Reading antibody substitutions against a DUF4440 domain-containing protein

The target, a DUF4440 domain-containing protein: MTTPQDAIAARRKLTNKLIAAKDAARLRPFFDPRITLIAGDGSLLLGAEDVLAAFAGQFADKGFVAYVRTTEDITLDAEGARAAERGRWVGTWKDAAEQSGTYLATWKKVTGQWVIENELFVTLA

The starting antibody Fv: VH: EVQLVQSGAEVKKPGASVKVSCKASGYTSDDYVYHWVRQAPGQGLEWIGYIDPQEGTTTYRRKFQGRVTMTADTSTSTVYMELSSLRSEDTAVYYCARGSDYPLHLAYWGQGTLVTVSS VL: DVQVTQSPSSLSASVGDRVTITCRSSQSIKEAPYRDYLSWYLHKPGKAPQLLIYEVSNRFSGVPDRFSGSGSGTDFTLTISSLQPEDFATYYCQQLLSRSATFGQGTKVEIK

This is the structural model for those sequences.
Amino acid sequence: MTTPQDAIAARRKLTNKLIAAKDAARLRPFFDPRITLIAGDGSLLLGAEDVLAAFAGQFADKGFVAYVRTTEDITLDAEGARAAERGRWVGTWKDAAEQSGTYLATWKKVTGQWVIENELFVTLA
Amino acid sequence: EVQLVQSGAEVKKPGASVKVSCKASGYTSDDYVYHWVRQAPGQGLEWIGYIDPQEGTTTYRRKFQGRVTMTADTSTSTVYMELSSLRSEDTAVYYCARGSDYPLHLAYWGQGTLVTVSS
Amino acid sequence: DVQVTQSPSSLSASVGDRVTITCRSSQSIKEAPYRDYLSWYLHKPGKAPQLLIYEVSNRFSGVPDRFSGSGSGTDFTLTISSLQPEDFATYYCQQLLSRSATFGQGTKVEIK
Repeated sequence: MTTPQDAIAARRKLTNKLIAAKDAARLRPFFDPRITLIAGDGSLLLGAEDVLAAFAGQFADKGFVAYVRTTEDITLDAEGARAAERGRWVGTWKDAAEQSGTYLATWKKVTGQWVIENELFVTLA
Repeated sequence: EVQLVQSGAEVKKPGASVKVSCKASGYTSDDYVYHWVRQAPGQGLEWIGYIDPQEGTTTYRRKFQGRVTMTADTSTSTVYMELSSLRSEDTAVYYCARGSDYPLHLAYWGQGTLVTVSS
Repeated sequence: DVQVTQSPSSLSASVGDRVTITCRSSQSIKEAPYRDYLSWYLHKPGKAPQLLIYEVSNRFSGVPDRFSGSGSGTDFTLTISSLQPEDFATYYCQQLLSRSATFGQGTKVEIK
């Protein structure tokens, strides 16, 4: 049933679910321990602990509703061990305008399971 | 929580095959990869390979390539490992294992299945 | 394939001792992105293995804080700060790569 592209997209969807549920701890398995993430405001987060702390901080904001990331394209390397993902994101708050933009991500396969290695988010609206 | 329950002990003759089952019960999902690991008497843990039930893909340690087959039945949350052309050296306890919130690291283990190969 | 070598193969210690077990993962430079996927397991006769440490230094849920992991590059260490009677076991490190999950040969910890 599932191509590598479908597997990666499914894991992206699972992260959307966990963000909506405000469950930072359960996001941990999706991130490489040394993940590099550049947030939409330009902030640099180094390592899974910093990324999870940033999510936990966001979730403590009672006005925050969710981030939804939507995969548009996934390209694999020749060995099927690395992947590049491109997509769009939307951030939602109660009683505030949405934010949105694009993202790039890299993934790697570890014992058959895909984890996020790097992410770059850009706020465009 | 997840429990992995394996099939019972087997006694086989050299040259035969054995098929061990591992049923996941409790809270479970098809997006986890299942590993098989064995321990022969007096030996350490030896990784055999994994199966991804969602992708339907398998990877086997080179030593077992050609003798091991792993399959999954997602409708029953069960994975299987079949080892053929058995030798006395294949006598071991065989474990299935998978991750939890940390799907890459083997947090859940089956109880083990003793396979004895003797003439 | 990666070679994962533990040291020592066995050791004898008394309750209360500090115990250190090392693990070396012999990897090519292309496998460097996988270095931190190093875990430690405890295995007692008649029981399934138990996860202690994942991703070099993170204790798994319910694991006592006397267990700690560290490491850099290809060299990793499991430390038991004060050995307890229930810590008699064989300890294994495991290195994950893209398509493999190799165990070290094990370190048996025995009480004097």

The site centres on the target's K108 to V115, two strands joined by a turn at T111 and G112, with R28 to R34 alongside. Binder residues carry VH or VL and are numbered sequentially along each chain; unprefixed residues are the target's. All structures and outcomes here are computed, not measured.

VH L104 rests against V110 and Q113, and VL L97 shares a backbone hydrogen bond with T111. Is binding up, down or flat after VH L104W with VL L97H?

Result: Far down, as predicted. The mutant cannot be placed reliably on the target. Tryptophan may be too bulky here, but neither substitution is tested alone.

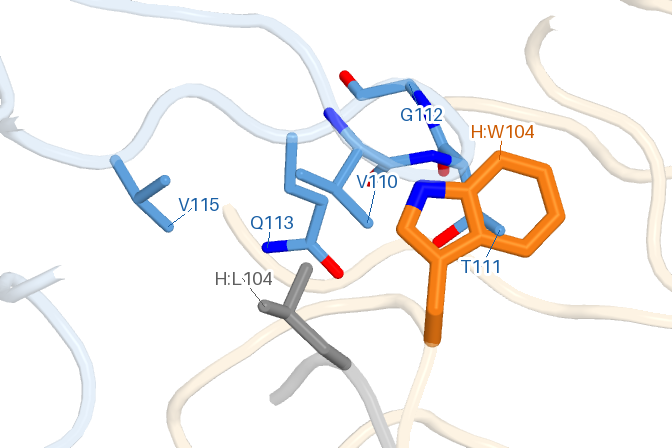
VH L104W, laid onto the earlier pose near V110, Q113 and V115, with the old side chain gray, the new orange and target residues blue. Only one of the repeated predictions is pictured each time, with dashes for its possible hydrogen bonds; a bond that most other predictions lack is treated as absent in the text.

VL Y37 hydrogen-bonds to D32 and lies against P33, K108 and V110. How would binding shift with VL Y37F?

Result: It would likely weaken greatly, and no dependable pose emerges. Phenylalanine lacks only the hydroxyl, suggesting that the bond to D32 matters.

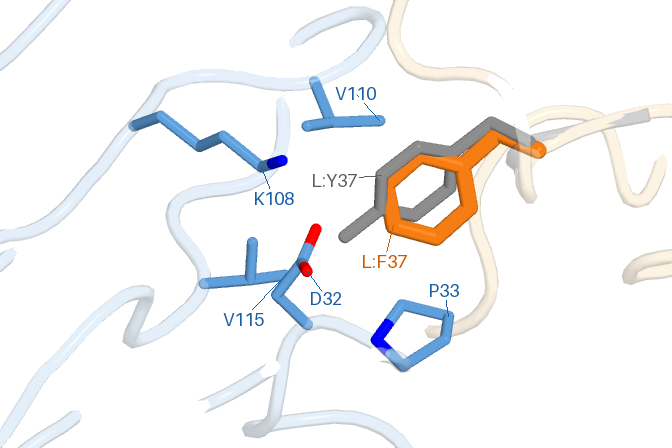
VL Y37F beside D32, P33, K108 and V110.

VH Y102 touches R28 and P29, while VL D36 touches P33 and forms a salt bridge with R34. Does a mutant with VH Y102E and VL D36G bind better or worse than the running best?

Result: Far worse in the prediction, with no trustworthy pose. Losing the ring, the salt bridge or both could be responsible.

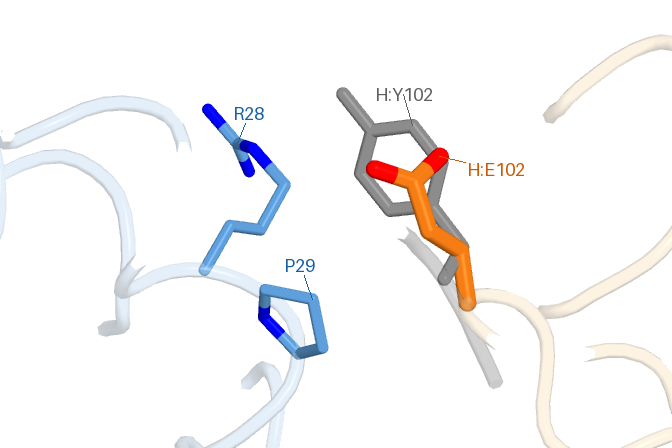
VH Y102E beside R28 and P29.

Is binding worse or better with VL Y37I, which puts a branched aliphatic side chain in place of the tyrosine bonded to D32?

Result: Predicted binding is far worse, and the pose is uncertain. Isoleucine cannot make that bond, so hydrophobicity alone appears insufficient.

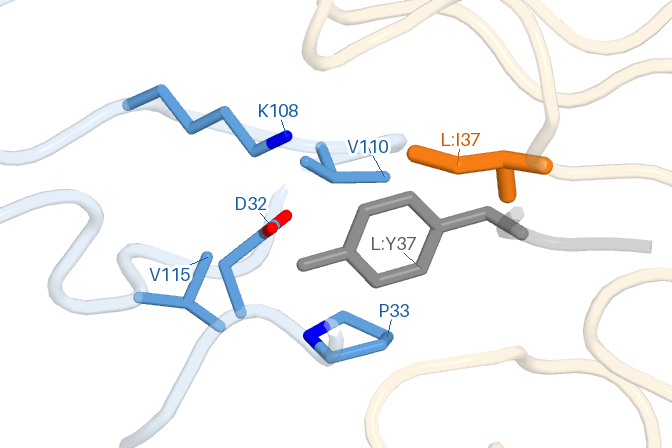
VL Y37I beside D32, P33, K108 and V110.

VH E55 touches T2 and forms a salt bridge with K109. Is binding up, down or flat after VH E55Q?

Result: Flat, as modelled. Glutamine gives up the salt bridge but touches both T2 and A7, which may compensate. The start remains the running best.

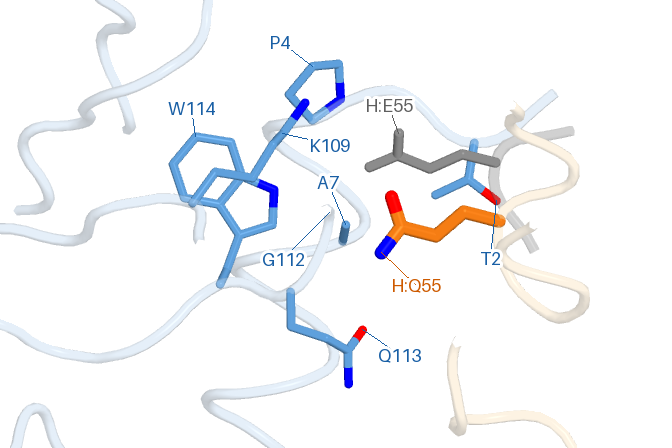
VH E55Q near T2, A7 and K109.

VH D52 only grazes G112. How would binding shift with VH D52S?

Result: It would probably strengthen, and this becomes the running best. Serine makes no lasting target contact, but VH E55 gains a hydrogen bond to W114, while VL R99 nears the similarly charged K109. A smaller, neutral residue may help indirectly by letting its loop settle.

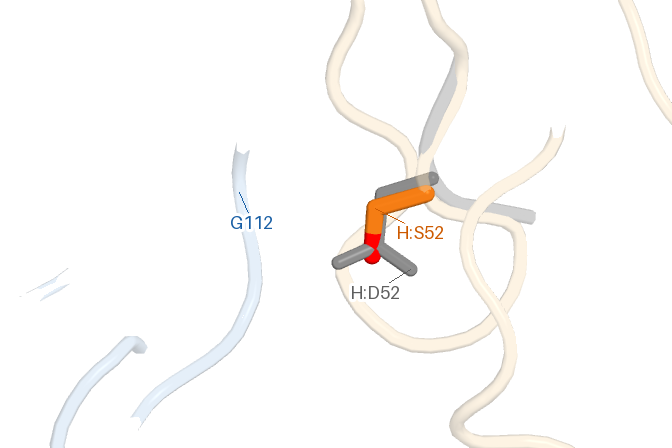
VH D52S near G112.

VH P103, in CDR-H3, has no persistent contact with the target. Does VH P103T bind better or worse than the running best?

Result: Better; predicted binding improves, and the substitution is kept. Threonine only brushes P29, but VH D31 now meets L14 and VH D101 meets R26, while some packing on T2, P29 and K108 is lost. Removing proline's backbone constraint plausibly lets the loops reseat.

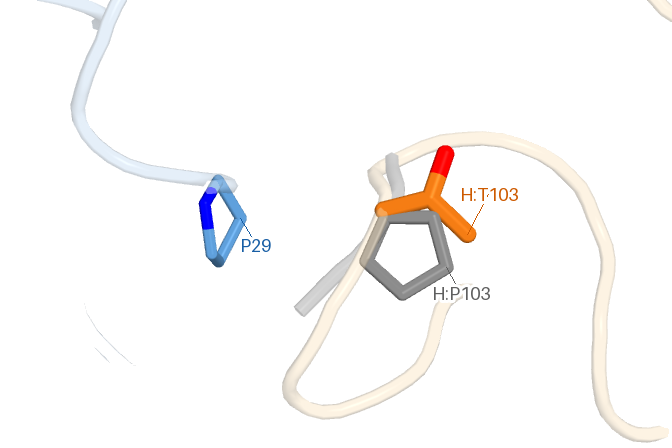
VH P103T near P29.

VH Q54 hydrogen-bonds to T2 through its backbone, and VL R35 sits near the likewise positive R34. Is binding worse or better with VH Q54D and VL R35S?

Result: Neither; the prediction hardly moves, and the pair is dropped. Aspartate retains a backbone bond to T2, and serine has no stable contact. Any repulsion relieved seems minor, or is offset.

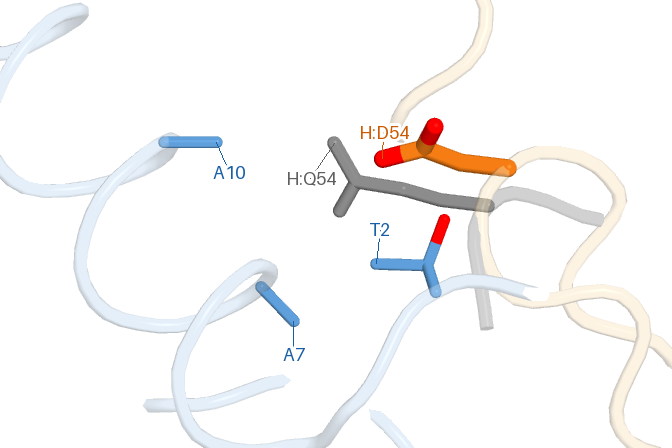
VH Q54D near T2, A7 and A10.

VH Y102 now lies against A25 and R26, and VH L104 against V110 and Q113. Is binding up, down or flat after VH Y102E with VH L104I?

Result: Up, as computed, and both are carried forward. Glutamate merely skims R28 and P29, while isoleucine nestles against P29, V110 and V115. Elsewhere, VL Y37 regains K108, VH E55 reaches P4, and VL R99 bonds to the G80 backbone. Isoleucine's shape may suit its hydrophobic patch, though neither substitution can be credited alone.

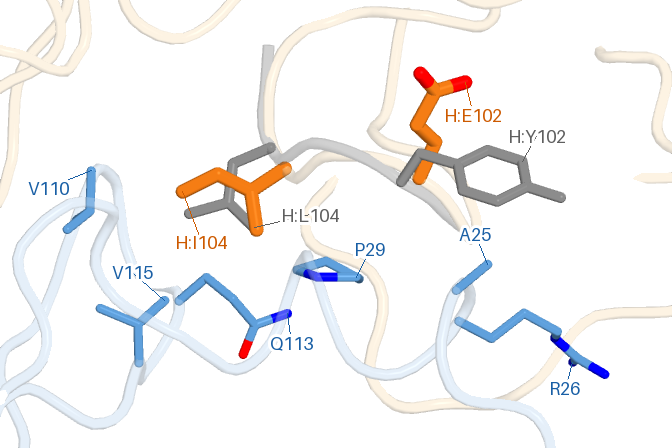
VH L104I and VH Y102E near A25, R26, P29, V110 and V115.

VH Y50 covers T111 and G112, hydrogen-bonding to the G112 backbone. VL Y34 touches K108 and V110 and bonds to the K109 backbone. How would binding shift with VH Y50W and VL Y34H?

Result: It would likely weaken, so both tyrosines stay. Tryptophan keeps the packing but loses the bond; histidine keeps its bond but loses K108. VL S98 also loses bonds to K109 and G112, suggesting a looser hold on the turn.

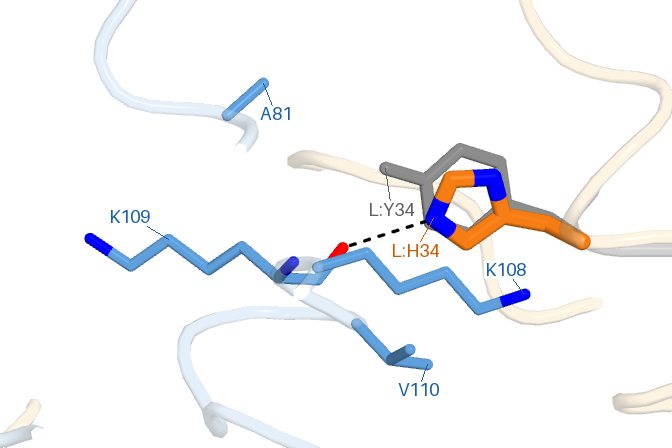
VL Y34H beside K108, K109 and V110.

VH Y32 just reaches Q113, and the VL P33 backbone hydrogen-bonds to K108. Does a mutant with VH Y32H and VL P33E bind better or worse than the running best?

Result: Predicted binding is about the same, and neither is kept. Both contacts persist. Glutamate adds a salt bridge with R82 but approaches the negative E117, effects that may cancel.

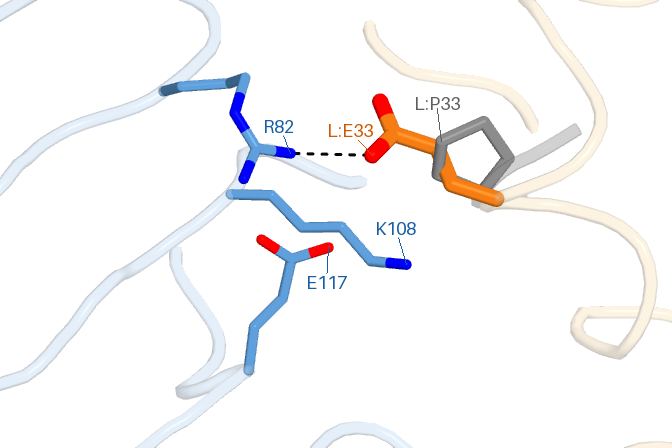
VL P33E near R82, K108 and E117.

VL R99 bonds to the backbones of E79 and G80 but lies close to the positive K109. Is binding worse or better with VL R99S?

Result: Essentially unchanged in the model, so arginine stays. Serine only grazes T111, and VH I104 picks up Q113. Lost bonds and relieved repulsion may balance.

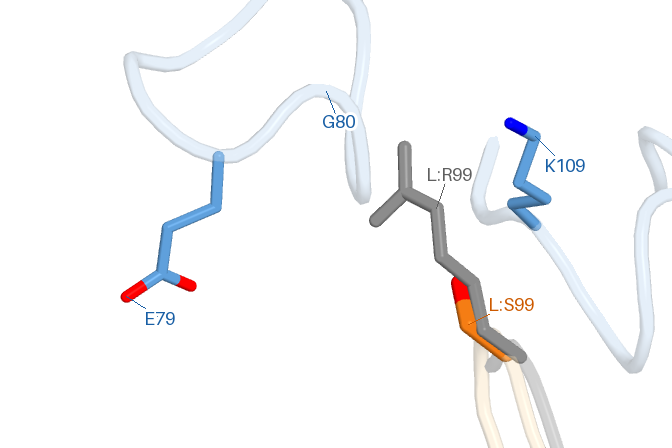
VL R99S near E79, G80 and K109.

VH Q54 now brushes A7 and A10, while VL Y37 still bonds to D32 and contacts P33, K108 and V110. Is binding up, down or flat after VH Q54F with VL Y37L?

Result: Down, by prediction, and the running best stands. Phenylalanine lies against A7 and A10, but leucine retains only P33 and V110, and contacts with L14, P4 and G80 disappear elsewhere. Losing the D32 bond is a likely cause, consistent with the other VL Y37 mutants, though it is not isolated here.

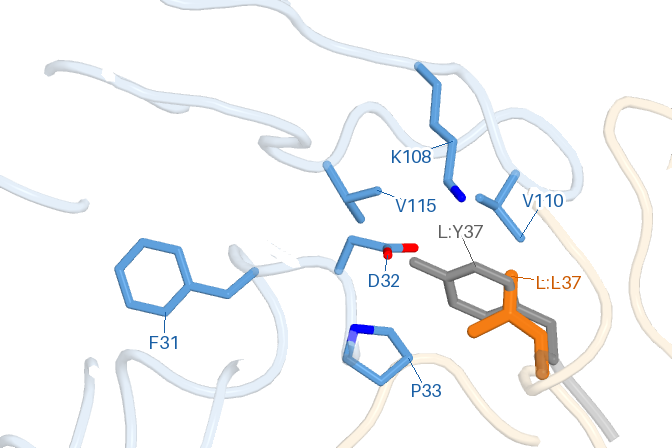
VL Y37L beside D32, P33, K108 and V110.

VL L97 holds T111 backbone to backbone. How would binding shift with VL L97G?

Result: It would probably not shift, and leucine is retained. Glycine keeps that bond, although VL S98 and VL R99 lose some of theirs. The leucine side chain seems dispensable.

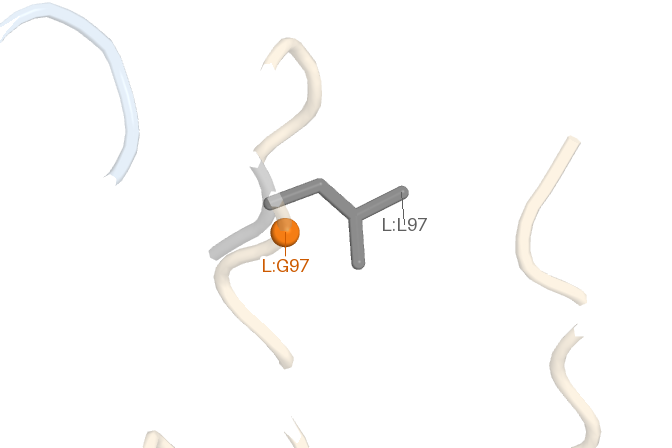
VL L97G, with no target residue close enough to draw.

The best design overall carries VH D52S, VH Y102E, VH P103T and VH L104I, and is predicted to bind far better than the start: VH: EVQLVQSGAEVKKPGASVKVSCKASGYTSDDYVYHWVRQAPGQGLEWIGYISPQEGTTTYRRKFQGRVTMTADTSTSTVYMELSSLRSEDTAVYYCARGSDETIHLAYWGQGTLVTVSS VL: DVQVTQSPSSLSASVGDRVTITCRSSQSIKEAPYRDYLSWYLHKPGKAPQLLIYEVSNRFSGVPDRFSGSGSGTDFTLTISSLQPEDFATYYCQQLLSRSATFGQGTKVEIK

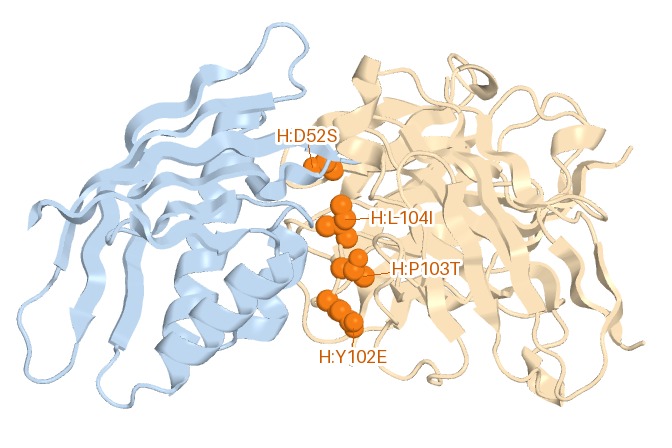
The final complex, target pale blue and binder pale orange, with side chains that differ from the start as orange spheres.

Against this target, the predictions most clearly favor tyrosine at VL 37, with its hydroxyl on D32 and its ring against P33 and V110. They also favor holding K109 to G112 with VH Y50, VL Y34 and the backbone of VL 97 and VL 98. In VH, they favor small, neutral serine at 52, threonine over proline at 103, and a medium-sized hydrophobic residue at 104, where isoleucine is paired with VH E102. Acidic VH D31, VH E55, VH D101 and VL D36 meet R11, K109, R26 and R34 respectively, although the VH E55 charge appears optional in the starting design.

The predictions argue against phenylalanine or aliphatic residues at VL 37. On the weaker evidence of paired substitutions, they also discourage tryptophan at VH 50 or VH 104, histidine at VL 34 or VL 97, and glycine at VL 36.